Mutating a nanobody against a DUF3969 family protein from Lachnospiraceae

The target is a DUF3969 family protein from Lachnospiraceae, possibly just one domain of it, and the binder is a nanobody (VHH).

Target sequence: MLLNKREGKNMKIEQVNFRKKSSDEKILLLMIVGALTALRERKVSVDEMSYFLFHPGMISKLKQKHCRKEILRIVREGCELEDIEDLVPEALPEAVDELYRRAMKLLGEMEEEKRHVWVKIKK

Starting nanobody: QVQLVESGGGLVQAGGSLRLSCTASGYTSGITMMAWYRQAPGKERELVAAIRRRGRTFYADSVKGRFTISRDNTKNTVSLQMDSLKPEDTAVYYCNAEPLNILSLIFEDFWGQGTQVTVSS

Residues are numbered sequentially along each chain, without an antibody numbering scheme. Every structure and outcome here comes from computational prediction, and none has been measured.

The starting design sits against a mostly helical, acidic face of the target. In CDR2, Arg52 forms salt bridges with target Glu82 and Asp83, Arg54 with target Asp47, Glu85 and Asp86, and Arg56 with target Asp47. Binder Met33 and Phe58 rest against target Pro56, while binder Thr32 lies against target Asp83. In CDR3, Glu98 and Asp109 pair with target Arg76, Leu100 and Asn101 meet target Glu80, and Ile102 and Leu103 reach target Ala95 and Val88, respectively.

All mutations are in the nanobody. Each trial is made from and compared with the best design so far, which I call the parent.

1. The mutations are F58Y in CDR2 and E98R in CDR3. Phe58 rests on target Pro56, and Glu98 pairs with target Arg76. Together they are predicted to render the binder more potent at binding the target, and this design becomes the parent. Tyr58 keeps the Pro56 contact, adds target His55 and hydrogen bonds to the backbone of target Ser50, while Arg98 forms a salt bridge with target Glu80. The pose shifts too: binder Leu47 reaches target Pro56, and binder Leu100 and Asn101 leave target Glu80, with Leu100 moving to target Leu87. An extra hydroxyl and a positive charge both plausibly suit this surface, but their effects cannot be separated.

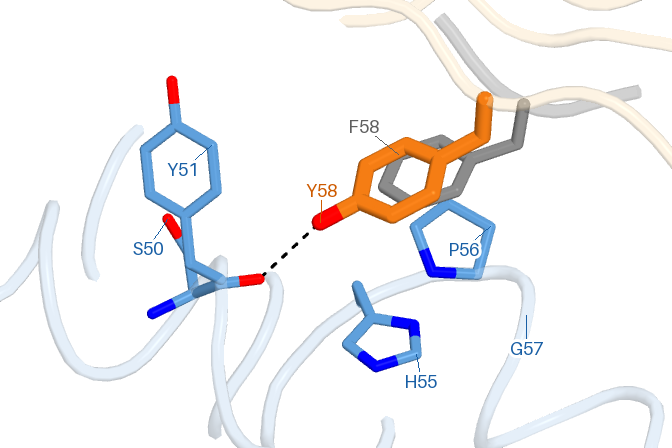
F58Y beside target Ser50, His55 and Pro56, with the old side chain in gray, the new one in orange and target residues in blue. In every panel, a dashed line is a polar contact in that particular model; only those that persist from model to model count as bonds in the text.

2. This trial combines M33W in CDR1 with R54H in CDR2. Met33 touches target Pro56, and Arg54 bridges to target Asp47, Glu82, Glu85 and Asp86. The predicted result is a regression from the parent, so neither is kept. Trp33 hydrogen bonds to target Glu82, but His54 only grazes target Asp86, and binder Arg52 loses its hydrogen bond to the backbone of target Cys79. Histidine is shorter than arginine and mostly neutral, so the lost salt bridges are a likely cause, though the bulky tryptophan may contribute.

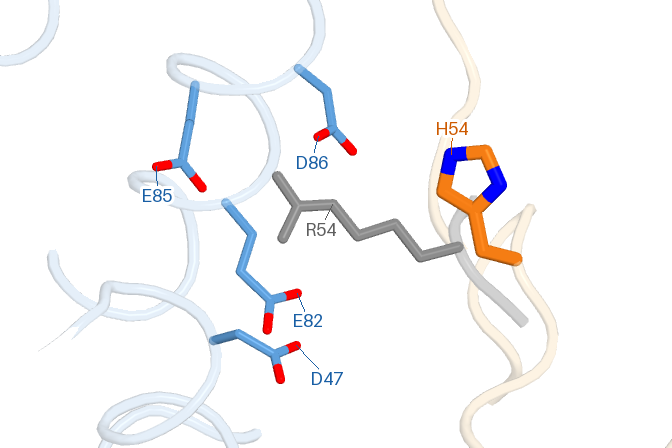
R54H with target Asp47, Glu82, Glu85 and Asp86.

3. Next come R53M and Y58L, both in CDR2. Arg53 only brushes target Asp86 and Leu87, whereas Tyr58 engages target Ser50, His55 and Pro56. The model suggests that the pair severely hinders recognition of the target, and the parent stays. The complex is too uncertain to read new contacts from. Leucine lacks tyrosine's ring and hydroxyl, and methionine removes a positive charge near an acidic patch, so either could be responsible.

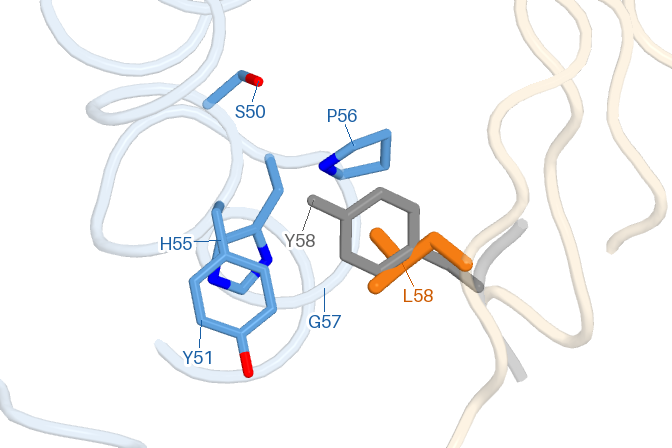
Y58L with target Ser50, Tyr51, His55 and Pro56.

4. T32V changes a CDR1 threonine that hydrogen bonds to target Asp83 and lies against both it and target Leu87. With this mutation the binder is expected to bind less strongly, so the parent is unchanged. Val32 still touches Asp83, but the hydrogen bond and the Leu87 contact are gone, and binder Met33 comes off target Pro56. Valine is nearly threonine's shape with a methyl in place of the hydroxyl, so in this background the polar contact seems to be worth something.

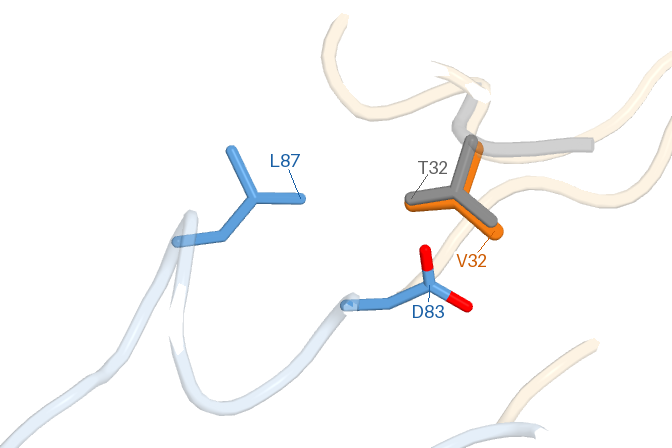
T32V with target Asp83 and Leu87.

5. I102T alters a CDR3 isoleucine that sits against target Val88. Predicted binding of the mutant is about the same, and the parent is retained. Thr102 still meets Val88, although binder Arg52 loses its hydrogen bond to the backbone of target Cys79. A smaller, more polar branched side chain apparently serves this contact about as well.

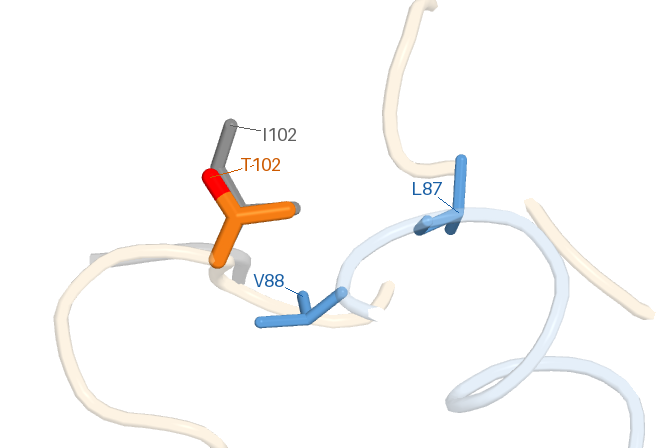
I102T with target Leu87 and Val88.

6. T32V returns, this time with its CDR1 neighbor M33E. Thr32 contacts target Asp83 and Leu87, and Met33 leans on target Pro56. In predicted binding, the pair makes the binder superior to the parent, and both mutations are carried forward. Val32 stays against Asp83, Glu33 has only a glancing contact with Pro56, and binder Arg52 no longer lies flush against target Glu82. Since T32V alone is unfavorable, the gain probably comes from Glu33 or from the way the two work together. These contacts do not explain it.

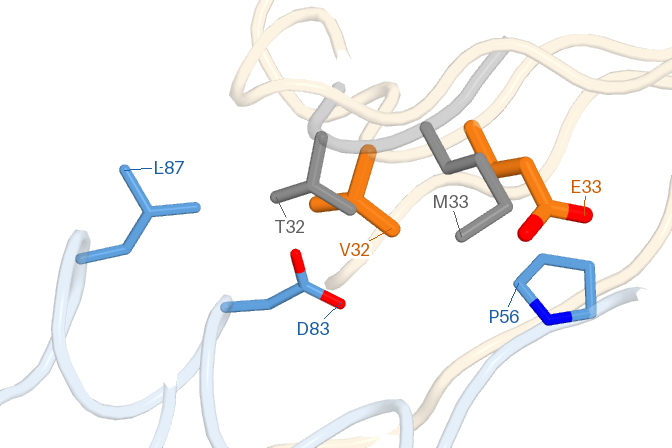
T32V and M33E with target Pro56, Asp83 and Leu87.

7. The mutations here are V32D and R52S. Val32 touches target Asp83, while Arg52 bridges to target Glu82 and Asp83, hydrogen bonds to the backbone of target Cys79 and rests on target Pro56. The pair is predicted to leave the binder less potent and is dropped. Asp32 puts a negative charge close to Asp83, and Ser52 manages only a hydrogen bond to Glu82. Binder Arg56 picks up a salt bridge to Glu82 but loses its bond to the backbone of target Ser50. Both mutations make the binder more negative opposite an acidic helix, which probably accounts for the loss.

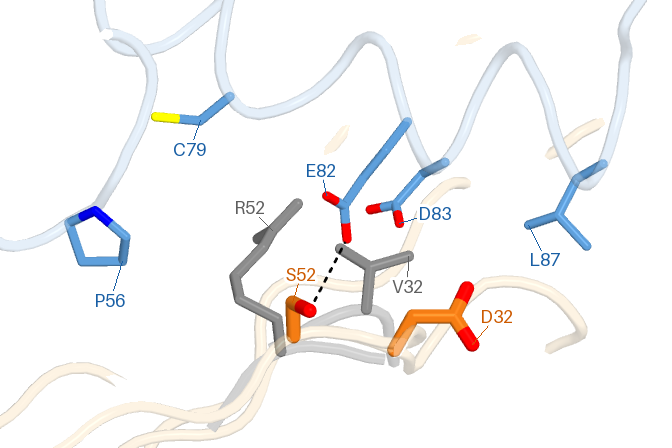
R52S and V32D with target Pro56, Cys79, Glu82 and Asp83.

8. R53F in CDR2 is paired with L105F in CDR3. Arg53 lies against target Leu87, and Leu105 against target Val88. The computed outcome is a large regression, and the parent stands. No dependable binding arrangement emerges. Aromatic rings might look suitable for these hydrophobic neighbors, but they may be too bulky, or the charge of Arg53 may be missed. This trial cannot tell which.

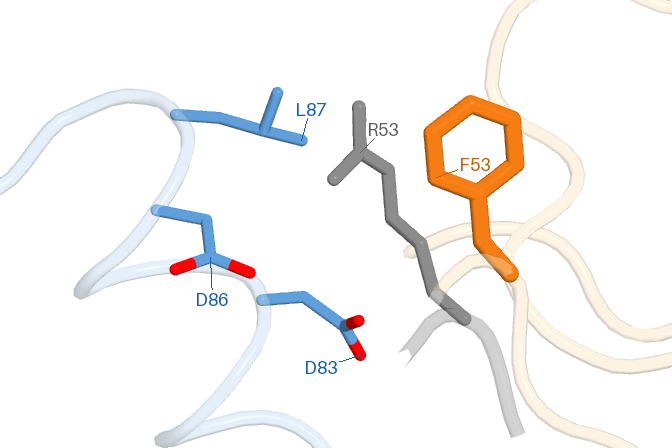
R53F with target Asp83, Asp86 and Leu87.

9. R56S replaces a CDR2 arginine that hydrogen bonds to target Ser50, including its backbone, and lies along Ser50 and Tyr51. The model suggests that this hinders recognition of the target, so Arg56 stays. Ser56 makes no consistent contact. Binder Tyr58 trades target His55 for Ser60, and binder Arg53 leaves target Leu87. Serine is presumably too short to span the gap that arginine crosses.

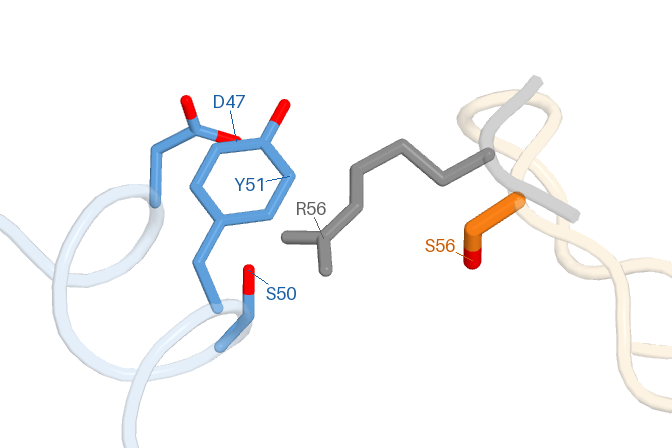
R56S with target Asp47, Ser50 and Tyr51.

10. V32I adds a carbon to the residue touching target Asp83, and I102V removes one from the residue touching target Val88. With both, the binder is expected to bind much less strongly, and neither is kept. Each new side chain retains its partner, while binder Arg56 exchanges its bond to the backbone of target Ser50 for a salt bridge with target Glu82. The contacts do not account for so large a drop. Because position 102 tolerates threonine, which is about valine's size, I suspect Ile32 more, but it is not tested alone.

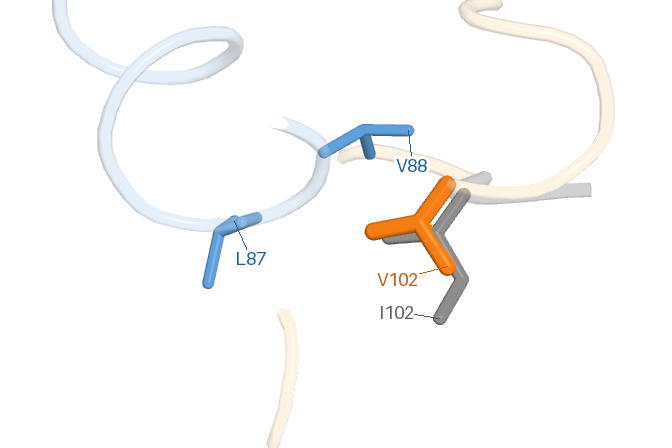
I102V with target Leu87 and Val88.

11. R56P changes the same arginine that holds target Ser50 and Tyr51. Predicted binding of the mutant is greatly diminished, and the parent remains. The model cannot place this binder reliably. Like serine, proline lacks arginine's reach and charge. It also restricts the backbone and removes its amide hydrogen, so a distorted CDR2 could explain why it fares worse than serine.

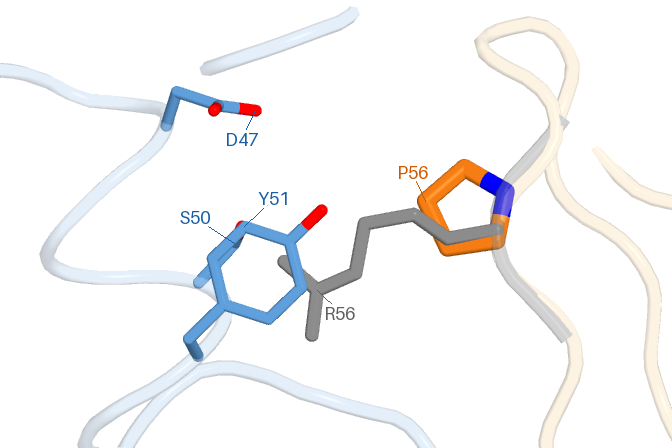
R56P with target Asp47, Ser50 and Tyr51.

12. L105V shortens the CDR3 leucine that lies against target Val88. In terms of predicted binding, this puts the binder ahead of the parent, and it becomes the new parent. Val105 now sits against target Ile84. The contact is still hydrophobic, and the compact side chain may let the loop settle more comfortably on this helix. That would also fit the poor showing of the pair containing Phe105.

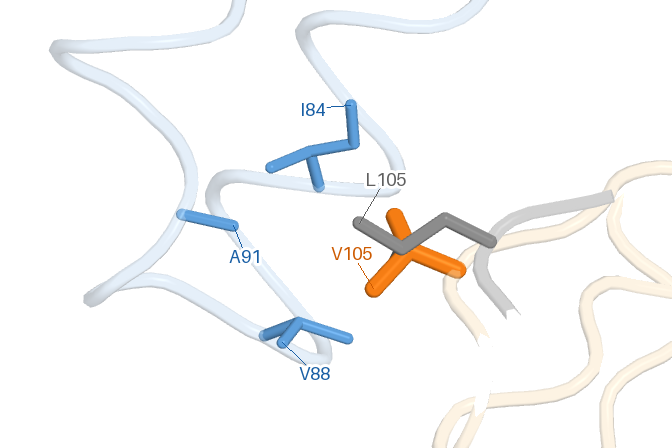
L105V with target Ile84, Val88 and Ala91.

13. This trial makes E33L and R56E. In the current parent, Glu33 forms a salt bridge with target Arg76, and Arg56 forms one with target Asp47 while resting on target Tyr51. The mutations are predicted to render the binder far less potent, and both are discarded. The modelled complex is too unreliable to assign contacts. Leucine cannot pair with Arg76, and glutamate would face Asp47 with the same charge, so both plausibly hurt.

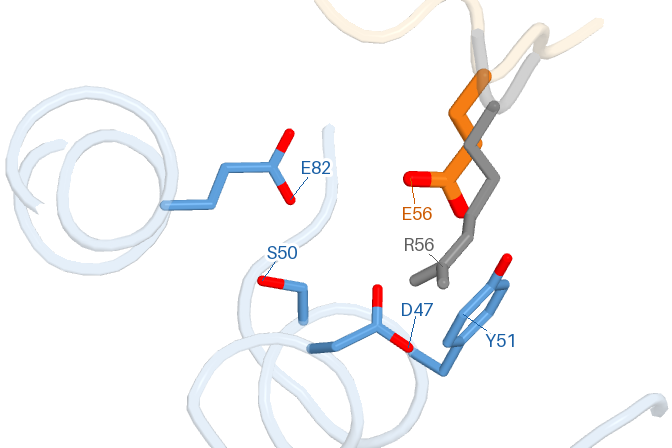
R56E with target Asp47, Ser50, Tyr51 and Glu82.

14. R52Q acts on the arginine that contacts target Pro56, Cys79, Glu82 and Asp83, and that also sits close to the like charge of target Arg76. The prediction is a steep regression from the parent, so Arg52 stays. Gln52 keeps only the Pro56 contact and the pose shifts, with binder Arg56 reaching target Glu82 and binder Tyr58 moving from target His55 to Gly57. Any relief from repulsion by Arg76 appears to be far outweighed by the lost salt bridges and backbone hydrogen bond.

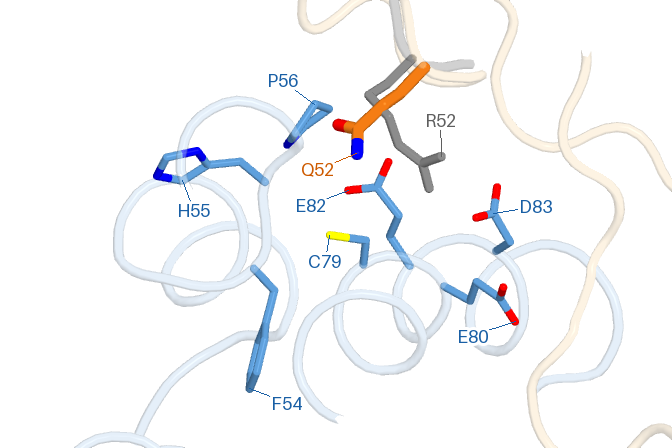
R52Q with target Pro56, Cys79, Glu82 and Asp83.

15. R52K changes that arginine again, alongside S104T at a CDR3 serine with no regular target contact. The model suggests that the pair has little effect on recognition, and the parent is kept. Lys52 preserves the salt bridge to target Asp83 and the hydrogen bond to the backbone of target Cys79, and touches target Pro56 and Glu82. Thr104 finds no lasting partner either. Set beside serine and glutamine, lysine suggests that position 52 mainly needs a long, positively charged side chain.

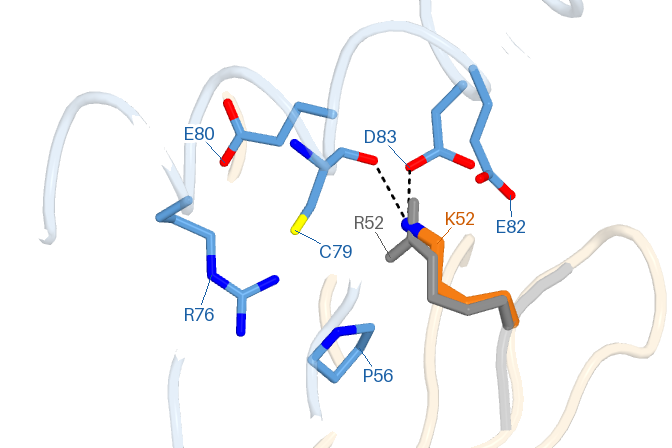
R52K with target Pro56, Cys79, Glu82 and Asp83.

16. Y58F and R98E restore two starting residues. Tyr58 rests on target His55 and Pro56, and Arg98 pairs with target Glu80 while lying against target Arg76 despite their shared charge. With these reversions the binder is expected to bind far less strongly, so they are dropped. Phe58 touches target Pro56 and Gly57 but not His55. Glu98 sits near the like charge of Glu80 and does not recover its original bridge to Arg76. Repulsion is a likely contributor, although the two positions again change together.

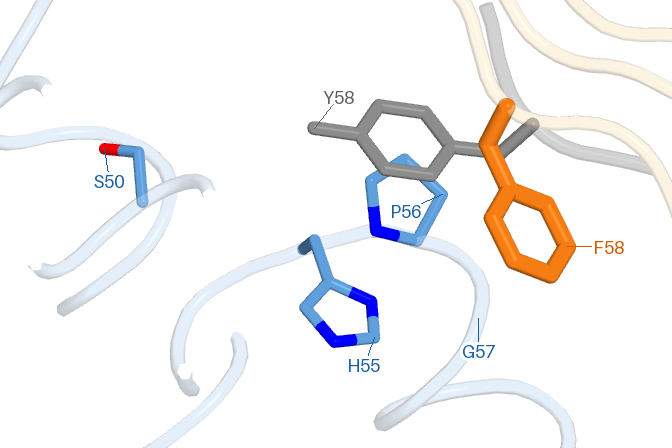
Y58F with target Ser50, His55, Pro56 and Gly57.

17. R54Y is combined with Y58F. Arg54 bridges to target Asp47, Glu85 and Asp86 and lies against target Glu82, while Tyr58 covers target His55 and Pro56. Predicted binding is sharply diminished, and the parent holds. Tyr54 touches Glu82 and hydrogen bonds to Asp86, but cannot form salt bridges. Phe58 meets only target Gly57, binder Arg52 leaves Pro56, and binder Arg56 gains a bridge to Glu82. As with histidine, a ring at position 54 seems a poor substitute for a charge, though Y58F may share the blame.

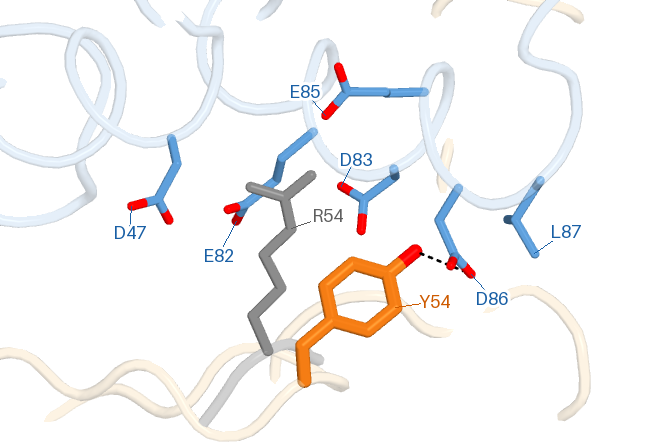
R54Y with target Asp47, Glu82, Glu85 and Asp86.

The best design overall comes from trial 12 and carries T32V, M33E, F58Y, E98R and L105V. It is predicted to bind far better than the starting design, and its interface is modelled with confidence.

Final nanobody: QVQLVESGGGLVQAGGSLRLSCTASGYTSGIVEMAWYRQAPGKERELVAAIRRRGRTYYADSVKGRFTISRDNTKNTVSLQMDSLKPEDTAVYYCNARPLNILSVIFEDFWGQGTQVTVSS

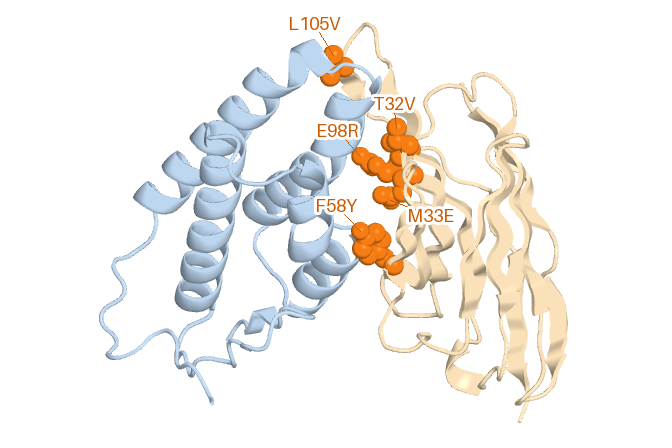
The whole final complex, with the target in pale blue, the binder in pale orange and the side chains that differ from the start as orange spheres.

For this target, the predictions favor long, positive side chains in CDR2. Position 52 serves target Glu82, Asp83 and the Cys79 backbone, and accepts arginine or lysine. Arg54 serves target Asp47, Glu85 and Asp86, and Arg56 serves target Asp47 and Tyr51. Arg53, by target Asp86 and Leu87, also looks worth keeping, though it is never changed alone.

Around that core, the predictions favor Tyr58 over target His55 and Pro56, Arg98 opposite target Glu80, and Glu33 opposite target Arg76. The evidence for these comes from paired mutations, and Val32 is favored only in company with Glu33. The target's hydrophobic patch of Ile84, Leu87 and Val88 is covered by binder Leu100, Ile102, Val105 and Phe107, with a compact valine preferred at 105 and threonine tolerated at 102.

The predictions argue against neutral side chains at 52 and against serine or proline at 56. Less certainly, because the mutations come in pairs, they disfavor replacing Arg53, Arg54 or Tyr58, enlarging positions 32 or 105, and placing acids at 32, 56 or 98, where they would face the target's own negative charges.